User: The target is putative septation protein SpoVG from Oscillospiraceae.

Target sequence: MATKKANNASQSKIPVSAKIDRMIERENATVKAYASVNIGGAFVIKDIAVVDGQKGMFARMPFRSYKTGSGETKYSDIAFALTDEARQSLNDAVLGAYREAMEESEDELPDEYESPAQKM

Starting nanobody, numbered sequentially: EVQLVESGGGLVQAGGSLRLSCAASGRTFGIVSTGWFRQAPGKERTFVARIRLFSGKTYYADSVKGRFTISRDNAKNTVYLQMNSLKPEDTAIYYCAAFVARVPGKFSIYWGQGTQVTVSS

The predicted pose of the binder on its target:
């Protein structure tokens, strides 16, 4: 049986909402912004990066680096999604908040792109 | 990285109607608005209409208000320009432009190849 949900309590969708905390204003930066997500009205994860990667835009979870006994640098996520559904929900919320913020910045477009032919 | 293809241009008599389409492909995530501009022979390219893709807000040049309607279908990455009550003065090459935001308040503009609209009297 495909997609059988054995019980409703184990299949709940946790609401995820996001906000942009800081925009990165360097045009060639790979990290475009930092965001926070609110999980179920109960927890907040900060320092989620909006990344313009080779495969497209995505949300990157916060991580830390550390050195091993051999001196090698390694990375570990501080927080992460346990299911593909949760990962997608977080990604969609973060990227949606980013797109909304970028659209709102359009109020700064030069007059020739928003005003009817005033100069032409 | 963003490609725009216009369609729907052609020859029409004054008082007639045309609908232009602008289909976007490639890295379309960053497009925040799409607009139409036109260029008559020997003249500079001028603004016609623009739509913000997320909010749906629209903007029109005074010369087309009440006659042209811009709309979008985000599922198809397509923007439309419905042109009614066409006049010979509307004769031009119509270009689609996508405004891609890279940082707040700074945009790159991607242009289509243009589609000819000719309105005969």
């Amino acid at each position: 049986m495909a997609t059988k949900k054995a019980n409703n309590a184990s299949q709940s969708k946790i609401p995820v909402s996001a906000k942009i905390d800081r925009m990165i204003e360097r045009e060639n930066a790979t990290v475009k912004a930092y965001a926070s997500v609110n999980i179920g009205g109960a927890f907040v994860i900060k320092d989620i990066a909006v990344v313009d990667g080779q495969k497209g835009m995505f949300a990157r979870m916060p991580f830390r680096s550390y050195k091993t006994g051999s001196g090698e640098t390694k990375y570990s996520d501080i927080a992460f999604a346990l299911t593909d559904e949760a990962r997608q929900s977080l990604n969609d919320a973060v990227l949606g908040a980013y797109r909304e913020a970028m659209e709102e910045s359009e109020d700064e477009l030069p007059d020739e792109y928003e005003s009817p032919a005033q100069k032409m | 990285e963003v490609q725009l293809v216009e369609s729907g241009g052609g020859l029409v008599q004054a008082g007639g109607s045309l609908r232009l389409s602008c289909a976007a492909s490639g890295r379309t995530f960053g497009i925040v608005s799409t607009g139409w501009f036109r260029q008559a022979p020997g003249k500079e390219r001028t603004f016609v209409a623009r739509i913000r893709l997320f909010s749906g807000k629209t903007y029109y040049a005074d010369s087309v208000k009440g006659r042209f309607t811009i709309s979008r279908d985000n599922a198809k990455n397509t923007v439309y320009l419905q042109m009614n009550s066409l006049k010979p003065e509307d004769t031009a090459i119509y270009y689609c432009a996508a405004f891609v935001a890279r940082v707040p308040g700074k945009f790159s503009i991607y242009w289509g190849q243009g589609t000819q609209v000719t309105v005969s009297s």

All structures and binding outcomes here are computed predictions, not measurements.

Binder F54 in CDR2 touches target E100 and E103, while P104 in CDR3 rests against target M23, E25 and M102. Are F54R and P104E likely to make the binder stickier?

Advisor: No, likely less sticky, with no reliable binding position predicted. Glutamate beside target E25 and the methionines may be unwelcome, though either edit could be responsible. The starting design remains our template.

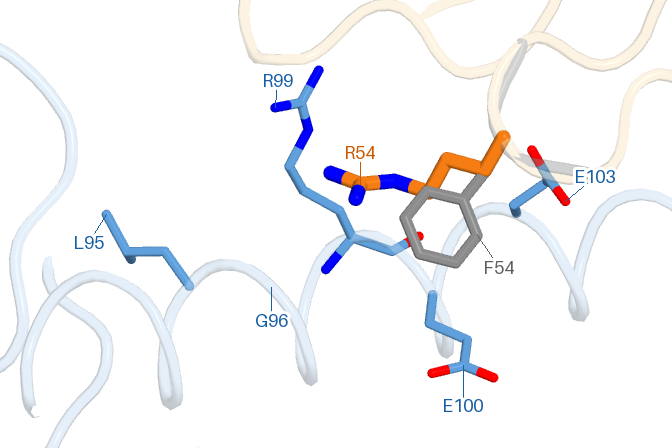
F54R, overlaid on the earlier pose near target R99, E100 and E103, with the old side chain gray, the new orange and the target blue. These views use one predicted model apiece and draw its polar contacts as dashes; the description keeps to bonds found in a majority of the models.

User: In CDR3, G105 makes a backbone hydrogen bond to target S105, and I109 touches target Y113. Classify the predicted effect of G105R with I109S: enhancing, neutral or detrimental?

Advisor: Enhancing. R105 keeps that bond and adds salt bridges to target E25 and E108. S109 has no lasting contact, and binder R102 leaves target E27. Positive charge on this acidic surface plausibly outweighs those losses. Both edits enter the template.

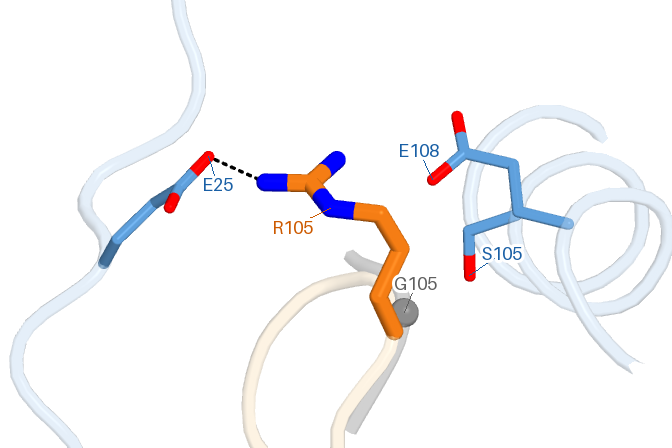
G105R with target E25, S105 and E108.

User: R50 in CDR2 pairs with target E106 and touches Y113; V103 in CDR3 lies against target E25 and E27. Is predicted binding better after R50H and V103Y?

Advisor: No, it's far worse, and the placement is uncertain. Short, mostly neutral histidine probably cannot sustain the salt bridge, and tyrosine may crowd the target's loop.

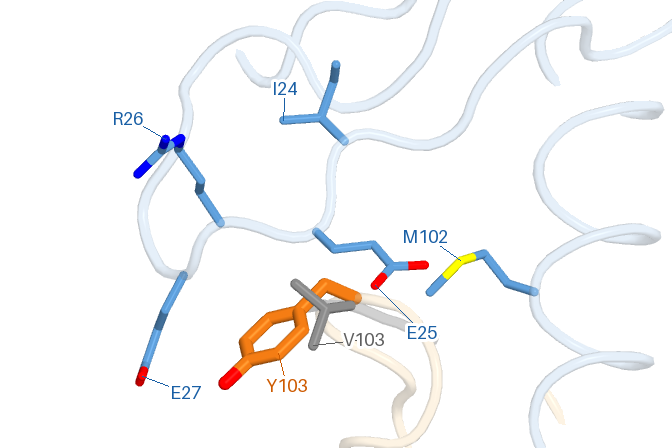
V103Y beside target E25, R26 and E27.

User: R27 in CDR1 grazes target D52, and R52 in CDR2 forms salt bridges with target E106 and D107. Would R27N and R52N make it stickier?

Advisor: No, likely much less sticky, with no dependable pose. Both edits remove positive charge facing acidic residues, which could explain the drop.

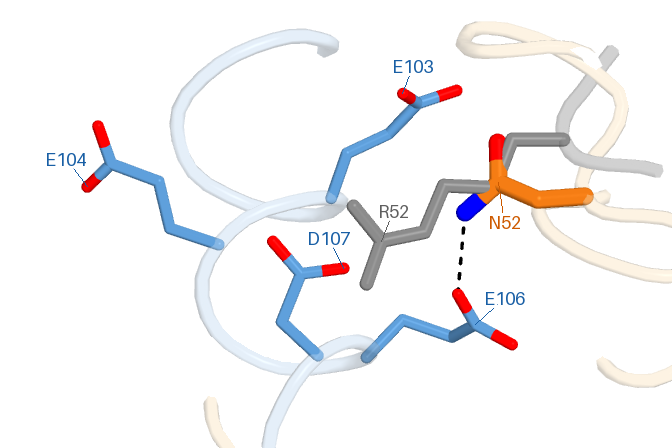
R52N near target E103, E106 and D107.

User: Next to R52 and its salt bridges, L53 makes a backbone hydrogen bond to target E103. How would you classify R52T with L53H?

Advisor: Detrimental in the prediction, which leaves the pose unresolved. Threonine, like asparagine, lacks the charge and reach for target E106 and D107, although histidine may contribute too.

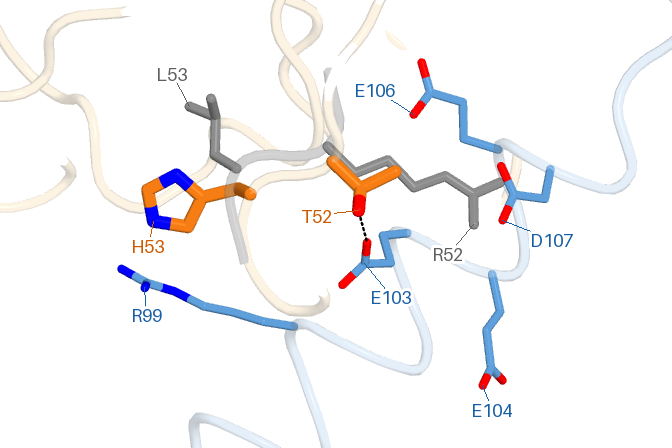
R52T and L53H near target E103, E106 and D107.

User: V103 touches the target's E25–E27 loop, and R105 pairs with target E25 and E108. Is binding expected to improve after V103S and R105N?

Advisor: No, it's expected to worsen, and no trustworthy arrangement emerges. Serine offers less packing surface and asparagine cannot form salt bridges, so either could loosen CDR3.

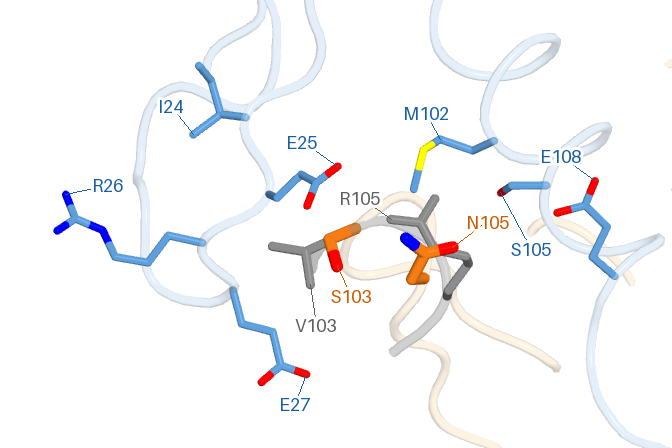
V103S and R105N with target E25, E27, S105 and E108.

User: S33 in CDR1 hydrogen-bonds to target E106. Is S33N, with R105H at the arginine bridging target E25 and E108, likely to add stickiness?

Advisor: No, likely less sticky, with a doubtful pose. This is another loss of charge at binder position 105, and asparagine may fit poorly where the smaller serine sat.

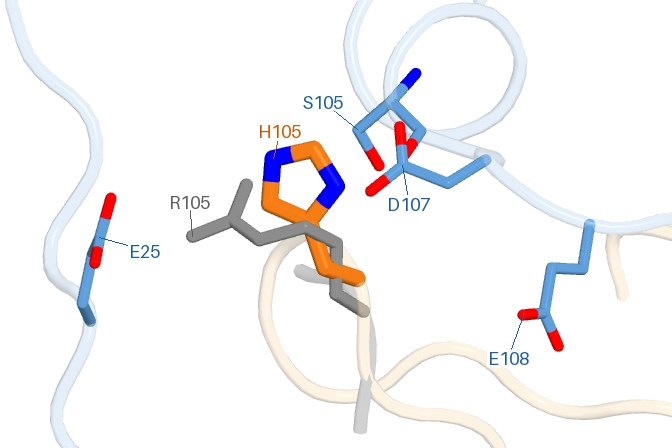
R105H near target E25, S105 and E108.

User: L53 and F54 both make backbone hydrogen bonds to target E103, and F54 also covers target G96, R99 and E100. What is the predicted effect of L53W with F54V?

Advisor: Roughly neutral, so the template stays. Both new residues touch target R99 and keep the backbone bonds, while binder F99 loses target Y113. Tryptophan may offset valine's smaller footprint.

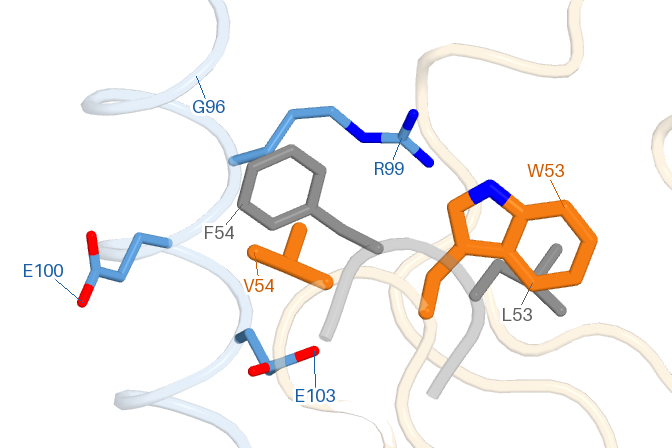
L53W and F54V with target G96, R99, E100 and E103.

User: F54 lies along that target helix, and K106 in CDR3 forms a salt bridge with target E27. Is predicted binding better after F54Y and K106R?

Advisor: Better, yes. Y54 keeps much the same contacts, R106 only brushes target E27, and binder R102 gains a backbone hydrogen bond to target K32. That bond may help, but the contacts don't clearly explain the gain. Both edits join the template.

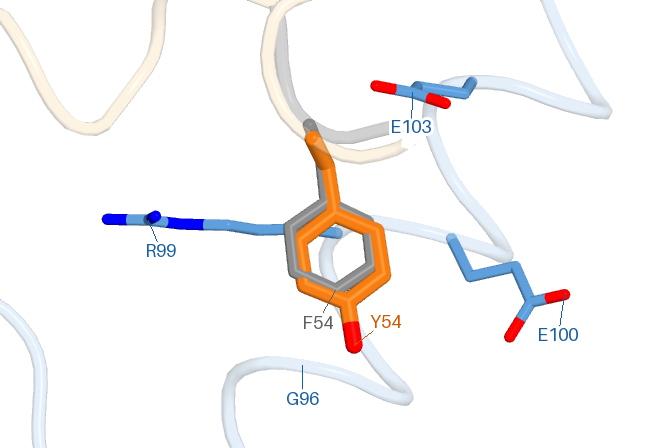
F54Y against target G96, R99, E100 and E103.

User: In CDR3, F99 skims target E106, and F107 sits against target E106, L109 and Y113. Are F99Y and F107W likely to make it stickier?

Advisor: No, likely far less sticky, with no credible pose. Both side chains grow and gain a polar group, perhaps more than this region accommodates.

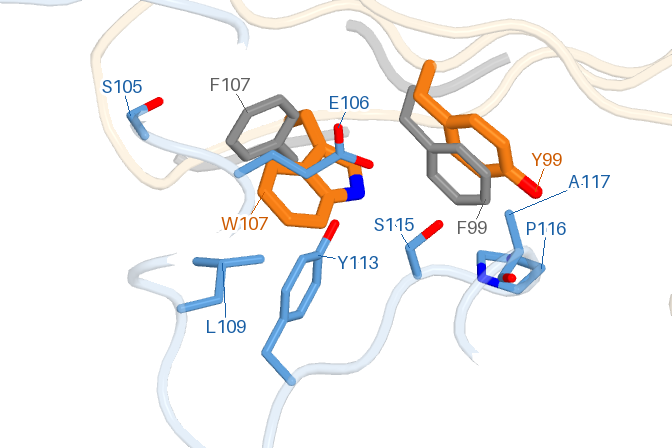
F99Y and F107W near target E106, L109, Y113 and P116.

User: F29 in CDR1 nestles against target M57, L95, Y98 and R99, and Y54 against target G96, R99 and E100. Classify F29L with Y54F.

Advisor: About neutral in the prediction, so neither is kept. L29 merely grazes target G56, F54 matches the tyrosine's contacts, and binder L53 loses its bond to target E103. The hydroxyl seems dispensable, but the contacts don't explain why losing F29's packing costs so little.

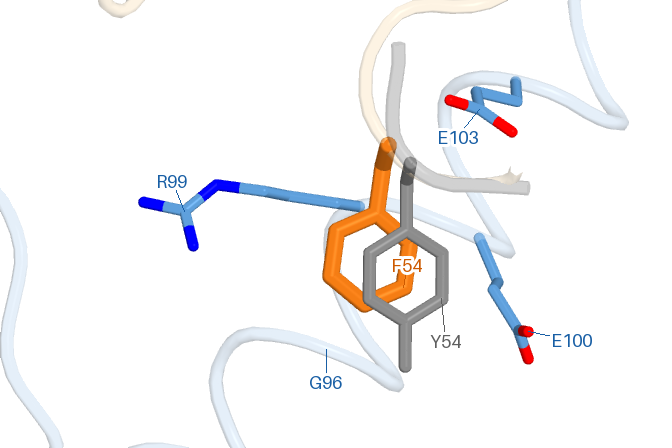
Y54F beside target G96, R99, E100 and E103.

User: Y59 in CDR2 lightly touches target D107, as F99 does target E106. Is modelled binding better after Y59F and F99V?

Advisor: No, it's worse. V99 still brushes target E106, but F59 has no stable contact. Binder R102 loses its bond to target K32, and R105 its packing against target S105. The ring at binder position 99 may support CDR3's shape.

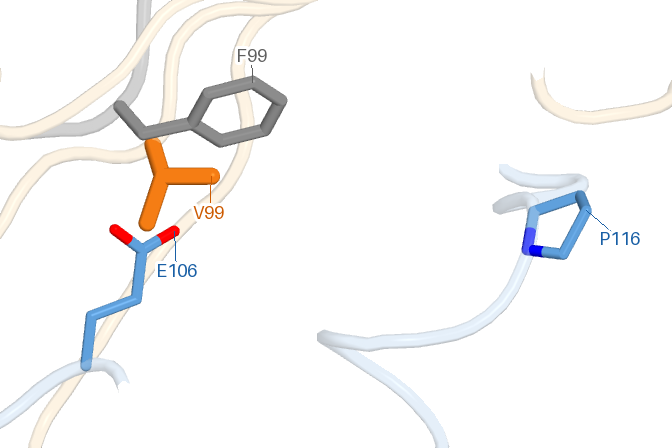
F99V with target E106 and P116.

User: With F99 skimming target E106 and V103 against target E25, R26 and E27, would F99Y and V103S make it stickier?

Advisor: No, likely much less sticky, and the pose is unreliable. Each edit has appeared in another weakened mutant, but never alone. Both put hydroxyls at positions that may need nonpolar side chains.

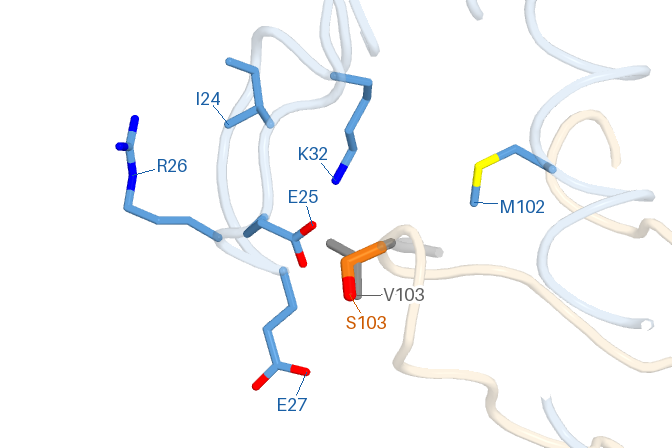
V103S near target E25, R26 and E27.

User: R27 now pairs with target D52, and S33 hydrogen-bonds to target E106. How would you classify R27S with S33D?

Advisor: Strongly detrimental, as predicted, with no settled placement. Serine gives up the salt bridge, and aspartate probably repels target E106.

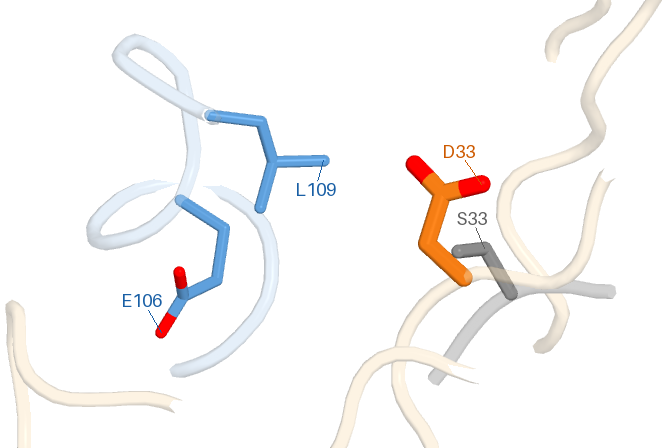
S33D near target E106 and L109.

User: G30 in CDR1 has no consistent contact, while R52 touches target E103 and pairs with E106 and D107. Is predicted binding better after G30F and R52K?

Advisor: Far better, yes. F30 settles against target D52 and M57. K52 keeps the salt bridges and hydrogen-bonds to target E103's backbone. Binder R102 gains a backbone bond to target Y98, though P104 and F107 shed some packing. Added aromatic surface with preserved charge may explain the gain, but neither edit is isolated. Both are kept.

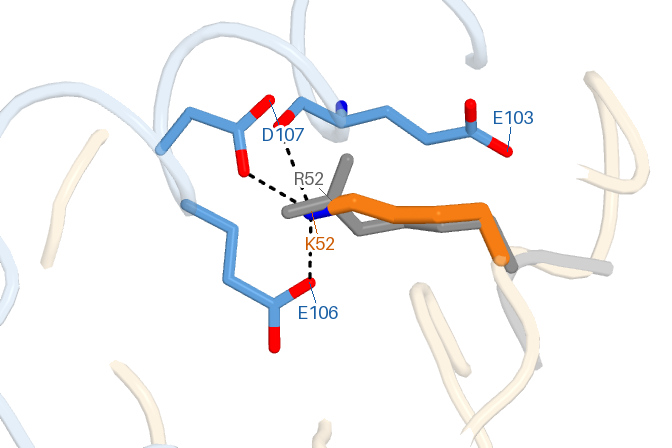
R52K with target E103, E106 and D107.

User: Which design is best overall, and what does this target want?

Advisor: This mutant, carrying G30F, R52K, F54Y, G105R, K106R and I109S, has a confidently modelled interface and is predicted to bind far better than the start.

Final sequence: EVQLVESGGGLVQAGGSLRLSCAASGRTFFIVSTGWFRQAPGKERTFVARIKLYSGKTYYADSVKGRFTISRDNAKNTVYLQMNSLKPEDTAIYYCAAFVARVPRRFSSYWGQGTQVTVSS

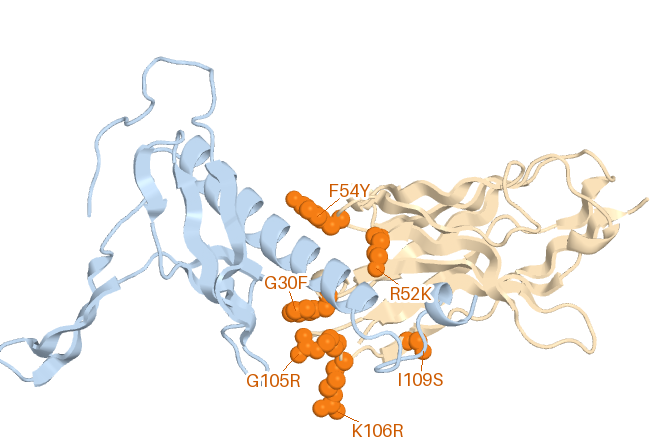
The final complex, with the target pale blue, the binder pale orange and side chains differing from the start as orange spheres.

The predictions favor long, positive binder side chains facing the target's acidic residues: R50 and lysine or arginine at 52 for target E106 and D107, R105 for target E25, and R27 for target D52. Small, polar S33 also suits target E106.

Around these, they favor nonpolar packing: binder F30 on target M57, V103 and P104 near the target's E25 loop and M102, and phenylalanines at binder 99 and 107 near target P116 and Y113. Binder positions 29, 53 and 54 tolerate some hydrophobic swaps.

Because edits come in pairs, individual preferences remain inferences. The predictions argue against neutralizing those positive residues, putting acids at binder 33 or 104, and replacing binder F99 or V103.